# Mutating an antibody Fv against an ACT domain-containing protein

The binder covers a patch of β-strands, with neighbouring helix and loop residues, on an ACT domain-containing protein from a Gemmatimonadales bacterium. All structures and binding effects here are model predictions, and experiments might show otherwise.

Target: MHAQYTVTALTEKENSSFLRLISAMGRHRIAIESYACSTSRSGATYKHVLTVRARPEGMRRAVKQIGGYVGVLGICYRGLEENANSEKAG

Starting Fv: VH: QVQLVESGGGLVKPGGSLRLSCAASGFTFSDYSMSWVRQAPGKGLEWVGRIKSKADGYTTDYAAPVKGRFTFSRDDSKNTLYLQMSSLKTEDTALYYCTTTNEWYGRLGNGLDYWGQGTLVTVSS VL: DIQMTQSPSSLSASVGDRVTITCRASQSISTNLNWYQQKPGKAPKFLIYAAEYLEGGVPSRFRGSGSGTDFTLTISSLQPEDFATYYCQQYNGNRYTFGQGTKVEIK

Computed backbone of the complex, before any changes:
């Protein structure tokens, strides 16, 4: 039911973008396993990289909604296949 | 490590058929739209088409020169993308790449971010 | 379909030169434009998305700009590893199209 994802988001350089991103994950019942934030290579944005666990349908709904937020330039996700037949319980 | 490995290329006569495969690993294949892109020897890149993920209904879009002759399919349980080619023409001769598309939401849109090394299809008498 | 026309088709340049490549769409594509780099015998590499944003690992000497129909890729100081063919690609609808490519050669 739950799968692991890498989520990448590019946002404007504002403190509120971190807060809104994390709050959105909580509202969508997405469990955050790790979070890193850095300035993008261009220097114009924050790059947020998260490892999360979520239901596939919930993950898709969340990133579609987050992509529409003020200050979010874009968000994408990629499912992870860690090992053959390997599944992690949340 | 994301990997895409194409296979099934070879020599075929005009009017013939051929099926290409793309084996994927290192990511959750079922979450991605997949594209085929071809490159004739010494020429530029040409997008062949795209098959969307299960969540987007596996819908397909094809480039005009191949529509009606090429059919995309995927088997998410085997992490494999397929290209069925029929009524092949000499102008279909190319190196065929499979590629992934991230599902970016917002202003950034989609790119063809991972590429295989290609499989060569030669259509010649 | 949306036609993408690149200029020039090829150019010769020296290490350290500023290189500019243009891409023109037959209709407005907003900022729905990617750039790719391809070296001989290799698969293309995704370079720039949404006209201006660098993919991870891409050096800052690369810069994309433009919107609507006219787009530019600039390399501010050409390095030996930048000799390659560059392609623009639009994604404004259901059918993607590439420009014909611009080959950057050593002078």
């Amino acid at each position: 039911m739950h799968a692991q994802y890498t989520v990448t988001a590019l946002t404007e350089k504002e403190n509120s973008s971190f807060l809104r991103l994390i709050s959105a994950m909580g509202r969508h019942r997405i469990a955050i396993e790790s979070y890193a934030c850095s300035t993008s290579r261009s220097g114009a944005t924050y790059k947020h990289v998260l490892t999360v666990r979520a239901r596939p349908e919930g993950m898709r709904r969340a990133v579609k909604q987050i992509g529409g937020y003020v200050g979010v330039l874009g968000i994408c996700y990629r499912g992870l296949e860690e090992n053959a037949n390997s599944e992690k319980a949340g | 490590q994301v990997q895409l490995v194409e296979s099934g290329g070879g020599l075929v006569k005009p009017g013939g058929s051929l099926r290409l495969s793309c084996a994927a690993s290192g990511f959750t294949f079922s979450d991605y739209s997949m594209s085929w892109v071809r490159q004739a020897p010494g020429k530029g890149l040409e997008w062949v088409g795209r098959i969307k993920s299960k969540a987007d209904g596996y819908t397909t879009d094809y480039a005009a020169p191949v529509k009606g002759r090429f059919t995309f399919s995927r088997d998410d349980s085997k992490n494999t993308l397929y290209l069925q080619m029929s009524s092949l023409k000499t102008e279909d001769t190319a190196l065929y790449y499979c590629t992934t598309t991230n599902e970016w939401y917002g202003r950034l849109g989609n790119g063809l971010d991972y590429w295989g090394q290609g499989t060569l299809v030669t259509v010649s008498s | 379909d949306i036609q993408m026309t690149q200029s020039p088709s090829s150019l010769s340049a020296s290490v350290g030169d500023r290189v500019t490549i243009t891409c023109r769409a037959s209709q407005s594509i907003s900022t729905n434009l990617n750039w790719y780099q391809q070296k001989p015998g290799k698969a293309p590499k995704f370079l720039i998305y949404a006209a201006e944003y660098l993919e991870g690992g891409v050096p800052s000497r690369f810069r994309g700009s433009g919107s609507g129909t006219d787009f530019t890729l600039t390399i501010s100081s050409l390095q030996p590893e930048d000799f390659a063919t560059y392609y623009c690609q639009q994604y404004n609808g259901n059918r993607y199209t590439f420009g014909q490519g611009t080959k950057v050669e050593i002078k």

Numbering is sequential along each chain. Binder residues are marked VH or VL; unmarked residues are the target's. Each mutant is compared with the parent, the best design so far.

## VH S33W + VH T101A + VL R95S

This mutant is predicted to be tolerated, and the parent stays. None of these positions, in CDR-H1, H3 and L3, steadily touches the target before or after. A new salt bridge from VH Glu103 to Arg60 brings no net gain.

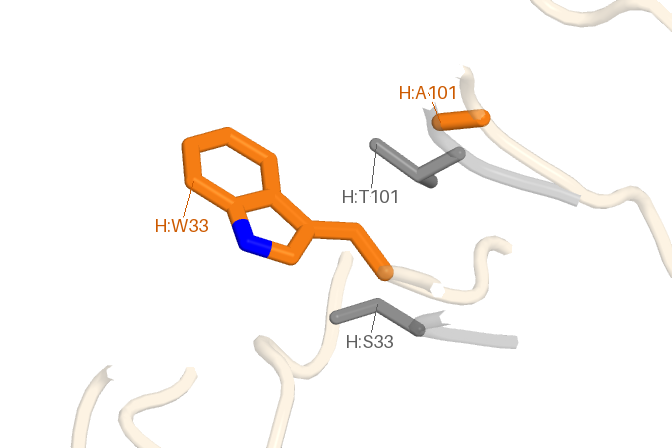
VH S33W and T101A, with old side chains gray, new ones orange, and no target residue (blue in close-ups) near enough to draw. Each close-up shows one of several predicted models, with close polar atoms joined by dashes; the text goes by what most predictions agree on, which may be fewer bonds.

## VH N102T + VH Y105K + VH L108G

These CDR-H3 mutations are expected to make little difference. VH Thr102 leaves Cys76, and VH Gly108 gives up the leucine's grip on Leu10, Leu73 and Gly74. VH Lys105 keeps the tyrosine's Val63 contact and backbone bond to Ile75, but loses Arg60 and Lys64. The pose shifts, breaking the VH Tyr32–Arg78 and VH Asp56–Arg60 links. Why these losses cost so little is unclear.

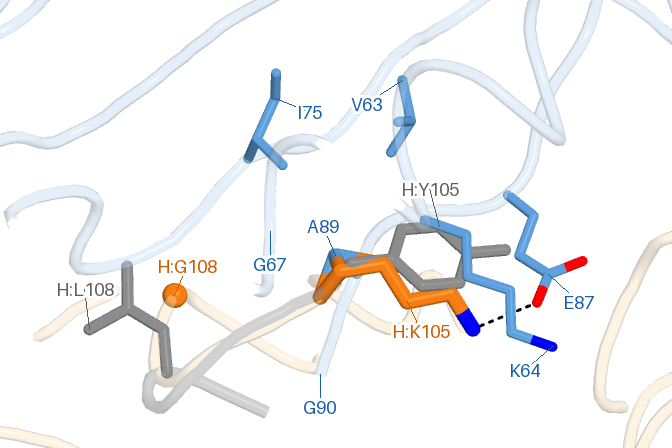
VH Y105K and L108G, with target residues including Val63, Lys64 and Ile75.

## VH G106F + VH L108R + VL E55D

The combination is expected to hurt. No reliable binding pose emerges. VH Gly106 and Leu108 lie by Leu73 and Gly74, where added bulk or charge may fit poorly, while VL Glu55 has no steady contact to lose.

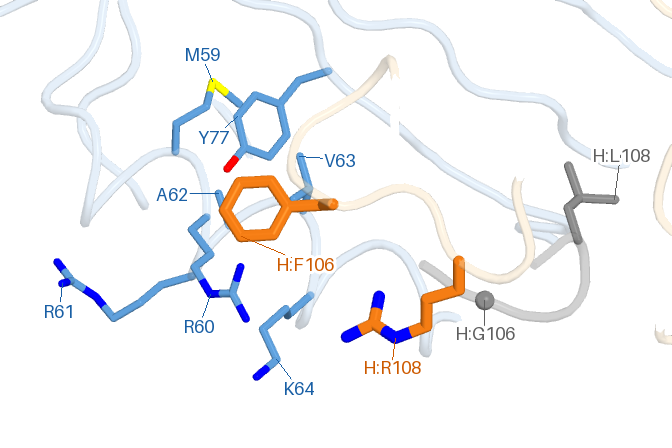
VH G106F and L108R overlaid on the parent's pose, with target residues including Arg60, Val63 and Lys64.

## VH F27M + VH Y105N + VL Y53R

This mutant is predicted to be damaging. It cannot be placed confidently on the target. VH Phe27 makes no steady contact, but VH Tyr105 rests on Val63 and Lys64, and VL Tyr53 on Thr45 and Leu73. Losing either ring could be responsible.

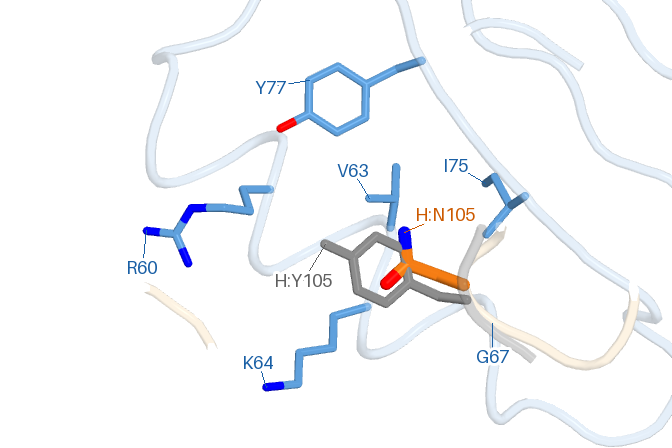
VH Y105N, with Arg60, Val63, Lys64 and Ile75.

## VH G106F

Alone, this mutation is expected to hurt, and the pose is again uncertain. The glycine just brushes Gly67, Leu73 and Gly74. A ring may not fit there, or the loop may need glycine's backbone flexibility.

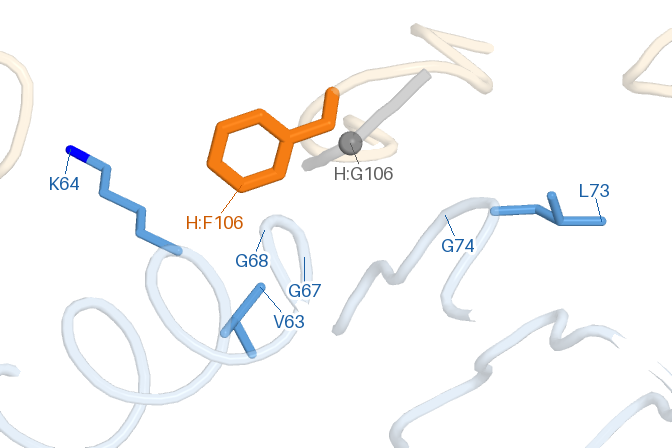
VH G106F, with Gly67, Leu73 and Gly74.

## VH F27I + VH W104Y + VH G106S

Together these are predicted to be damaging, leaving no dependable pose. VH Trp104 spreads across Thr8, Leu10, Gly74, Ile75 and Cys76, an area a smaller tyrosine might cover poorly. The loss of VH Gly106 is another plausible cause.

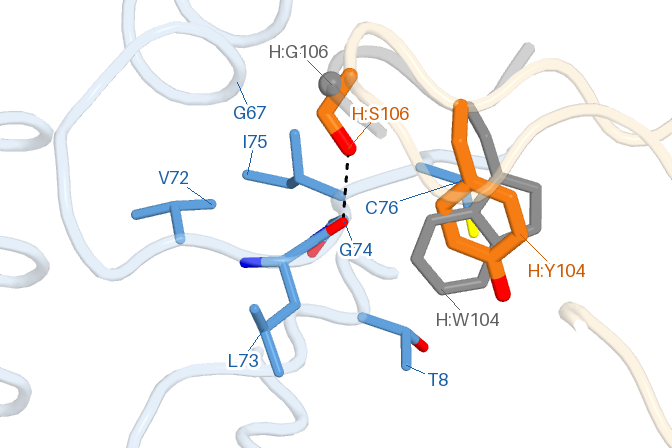
VH W104Y and G106S, with Thr8, Gly74, Ile75 and Cys76.

## VH N102E

Glutamate is predicted to be tolerated, without displacing the parent. It gives up the asparagine's contact with Cys76 and only grazes Arg78, forming no salt bridge despite the opposite charge. The pose shifts, and the VH Tyr32–Arg78 and VH Asp56–Arg60 links disappear.

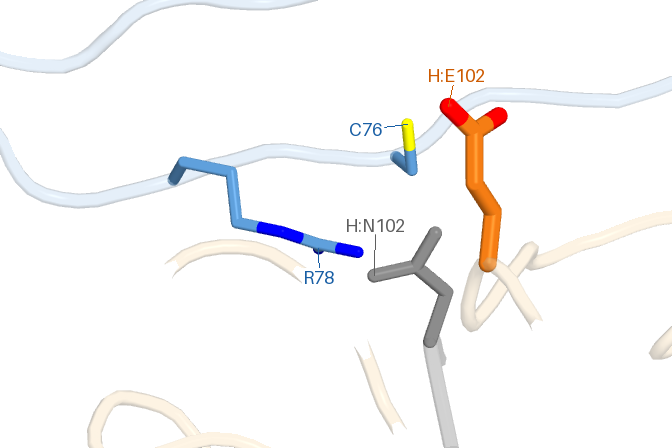
VH N102E, with Cys76 and Arg78.

## VH N102R + VH L108F + VH N110D

This mutant is predicted to be advantageous and becomes the parent. In a shifted pose, VH Arg102 still lies against Cys76, although near the like charge of Arg78. VH Phe108 covers Leu10, Leu73 and Gly74 but lacks the leucine's backbone hydrogen bond to Leu73. VH position 110 stays out of steady contact. These contacts do not explain the gain or single out a mutation.

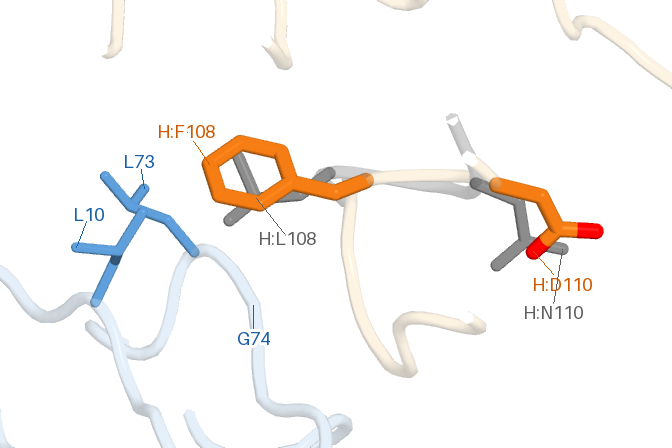
VH L108F and N110D, with Leu10, Leu73 and Gly74.

## VH F108N

Asparagine is expected to hurt, and the model finds no convincing pose. Since glycine here was tolerated in combination, lost bulk may be only part of the reason: a polar amide probably suits the nonpolar Leu10 and Leu73 poorly.

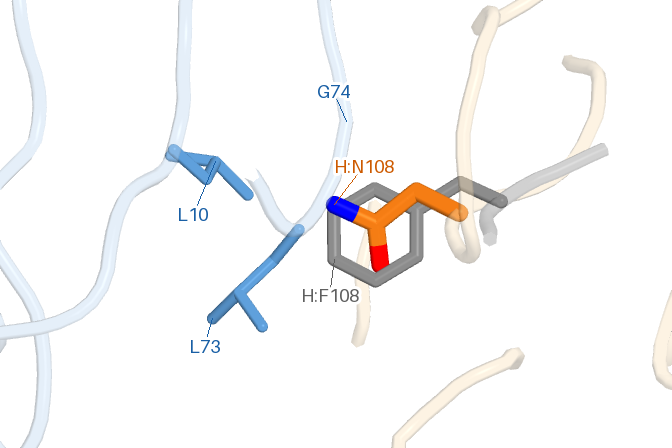
VH F108N, with Leu10, Leu73 and Gly74.

## VH F27M

This CDR-H1 mutation is expected to help and is carried forward. Methionine lightly touches Glu81, where phenylalanine had no steady contact, and VH Thr101 gains a backbone hydrogen bond to Arg78. The benefit may be indirect, with the flexible side chain letting nearby loops settle. Its earlier appearance had a different parent and two accompanying tyrosine replacements.

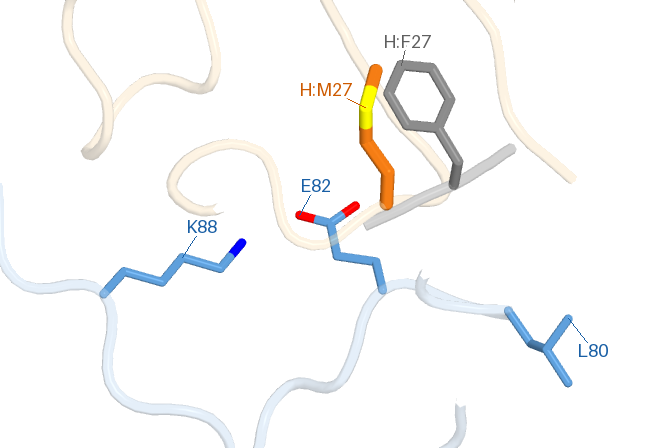
VH F27M, with Leu80, Glu82 and Lys88.

## VH D31E + VH T101A + VL L54N

The trio is predicted to be highly damaging. Faint contacts disappear, from VH position 31 to Tyr5 and Pro56 and from VL position 54 to Lys47, and VH Ala101 lacks the backbone bond to Arg78. That bond is new since VH T101A was tolerated, which may explain the difference, though the mutations are not separated.

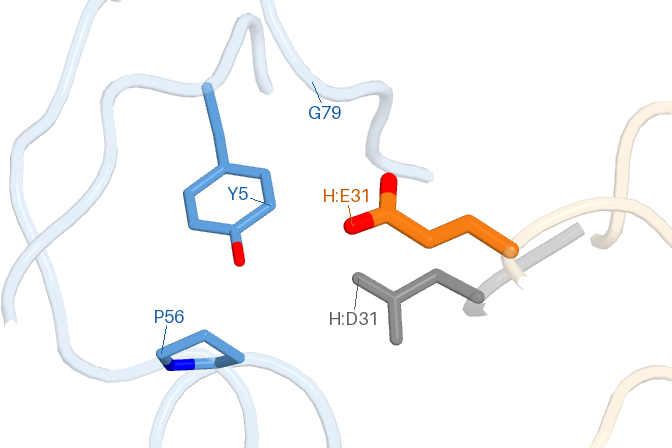
VH D31E, with Tyr5, Pro56 and Gly79.

## VH K52E

This charge reversal in CDR-H2 is expected to hurt badly. Neither side chain steadily touches the target, and VH Tyr32 even gains a hydrogen bond to the Gly79 backbone. The contacts offer no explanation; the lysine might support the binder's own loop structure.

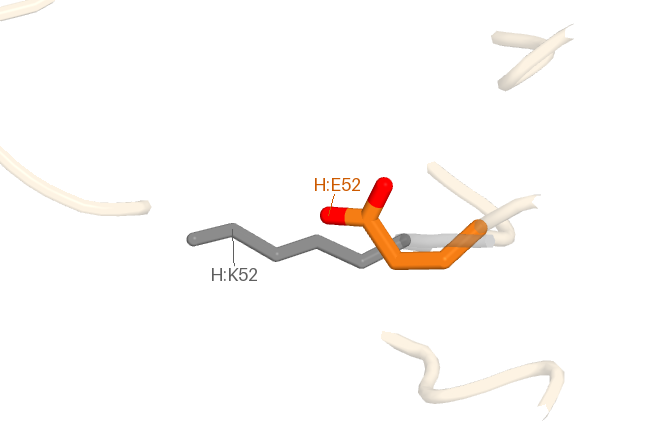
VH K52E, with no target residue close enough to draw.

## VH K54L + VH D56Y + VH Y58Q

A strongly damaging effect is predicted for this CDR-H2 mutant. VH Asp56 forms a salt bridge with Arg60 that neutral tyrosine cannot replace. The other two positions make no steady contact, but VH K52E shows that such positions can matter, so the bridge is only a candidate cause.

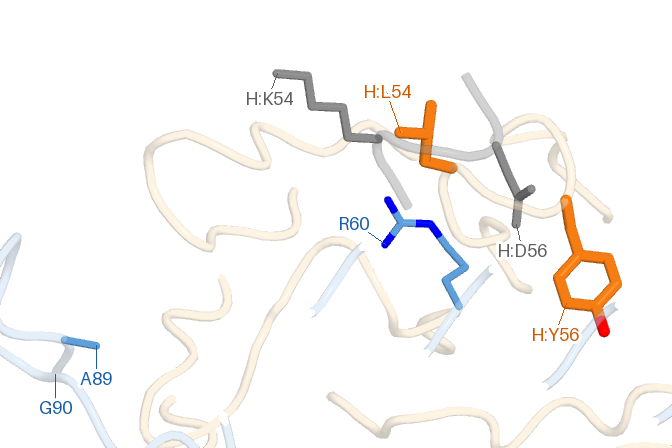
VH D56Y and K54L, with Arg60, Ala89 and Gly90.

## VH G26Y + VH K54R + VH Y105N

These mutations are expected to hurt. VH Tyr26 reaches Asn85, where glycine only skimmed Glu81, and VH position 54 remains out of contact. The shorter VH Asn105 keeps Val63, Lys64 and the backbone bond to Ile75 but loses the hydrogen bond to Arg60. Lysine also lost that bond in a tolerated mutant, so it may not be the cause.

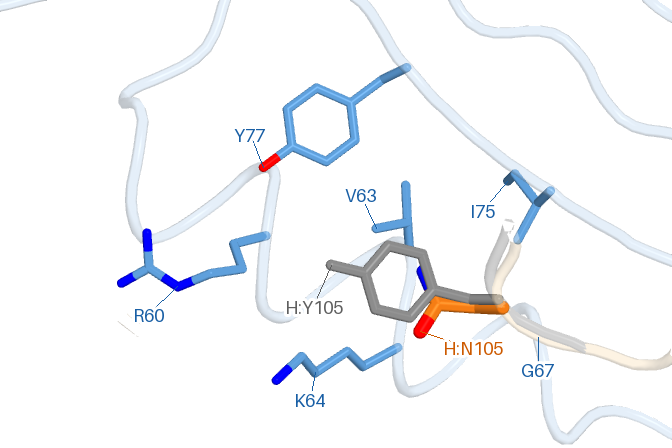
VH Y105N, with Arg60, Val63, Lys64 and Ile75.

## VL L54I

Though conservative, this CDR-L2 mutation is predicted to be damaging. Leucine brushes Arg41 and Lys47, isoleucine only Arg41, and the VH Thr101–Arg78 bond is lost. Branching nearer the backbone may nudge the loop and, through it, the wider interface.

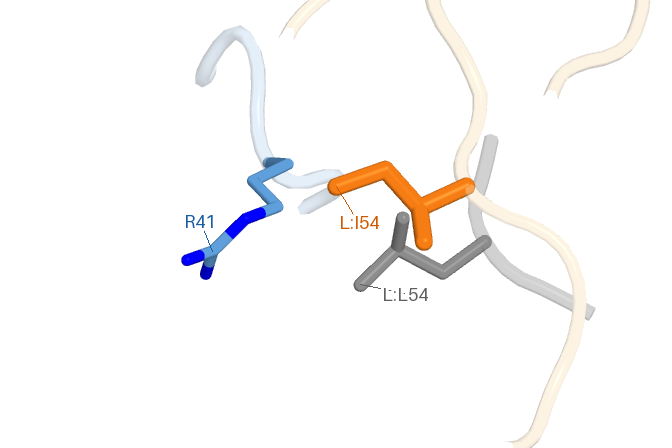
VL L54I, with Arg41.

## VL Y49I

This framework mutation is expected to hurt considerably. Tyrosine lies against Leu10, which the shorter isoleucine no longer reaches steadily. The VL Tyr53–Ser40 contact and VH Thr101–Arg78 bond also vanish, and a new backbone bond from VH Phe108 to Leu73 does not compensate. The ring probably helps seat both chains.

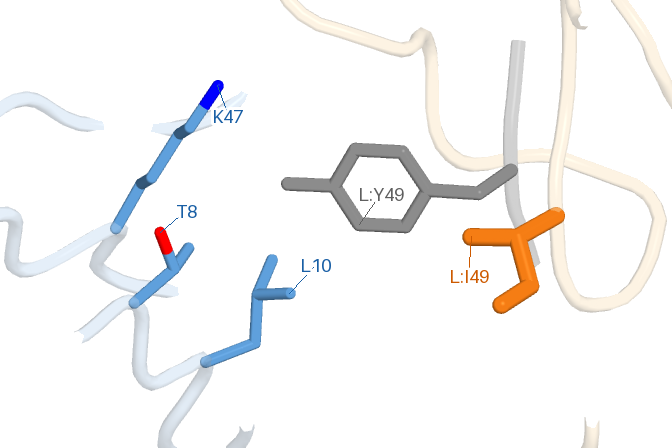
VL Y49I, with Thr8, Leu10 and Lys47.

## VH F108L

Restoring leucine is predicted to be highly advantageous, and the mutation is kept. It covers Leu10, Leu73 and Gly74 as phenylalanine does, and recovers the backbone bond to Leu73. VH Arg107 no longer leans on Leu73, but VH Tyr105 gains contact with Tyr77 and VL Tyr49 hydrogen-bonds to Lys47. The smaller nonpolar side chain probably lets the loop sit closer to the strand. This suggests that the earlier triple mutant owed its gain to VH N102R, N110D or both.

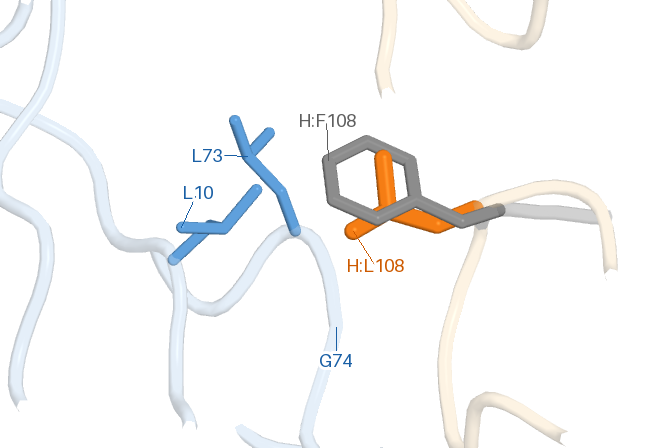
VH F108L, with Leu10, Leu73 and Gly74.

## The resulting Fv

The best design carries VH F27M + N102R + N110D. It has a confidently modelled interface and is predicted to bind far better than the starting Fv.

Final Fv: VH: QVQLVESGGGLVKPGGSLRLSCAASGMTFSDYSMSWVRQAPGKGLEWVGRIKSKADGYTTDYAAPVKGRFTFSRDDSKNTLYLQMSSLKTEDTALYYCTTTREWYGRLGDGLDYWGQGTLVTVSS VL: DIQMTQSPSSLSASVGDRVTITCRASQSISTNLNWYQQKPGKAPKFLIYAAEYLEGGVPSRFRGSGSGTDFTLTISSLQPEDFATYYCQQYNGNRYTFGQGTKVEIK

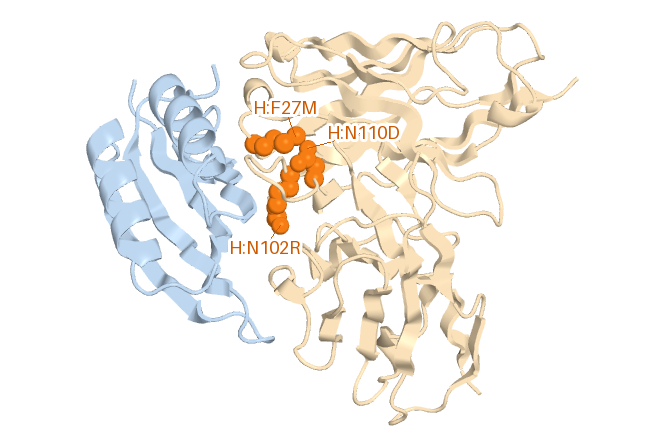
The final complex, with the target pale blue, the binder pale orange and side chains that differ from the start as orange spheres.

## What the target wants from a binder

The predictions favor a CDR-H3 that pairs its backbone with Leu73 and Ile75 and covers the adjoining nonpolar surface. That means a broad ring at VH Trp104, no added bulk at VH Gly106, and leucine at VH position 108 in preference to phenylalanine or asparagine. VH Tyr105 covers Val63, Lys64 and Tyr77, although neither it nor VH Trp104 was mutated alone.

Around this core, Arg78 takes a salt bridge from VH Asp113 and a backbone bond from VH Thr101. Flexible VH Met27 is favored, as is the pairing of VH Arg102 with Asp110. On the other side, aromatic VL Tyr49 and Tyr53 hydrogen-bond to Lys47 and Thr45, while VL Glu52 engages Arg41 and Ser42.

The predictions argue against isoleucine at VL positions 49 and 54, charge reversal at VH Lys52, and wholesale change in CDR-H2, even though the final model lacks the VH Asp56–Arg60 bridge. Residues with little or no target contact can still matter greatly to predicted binding.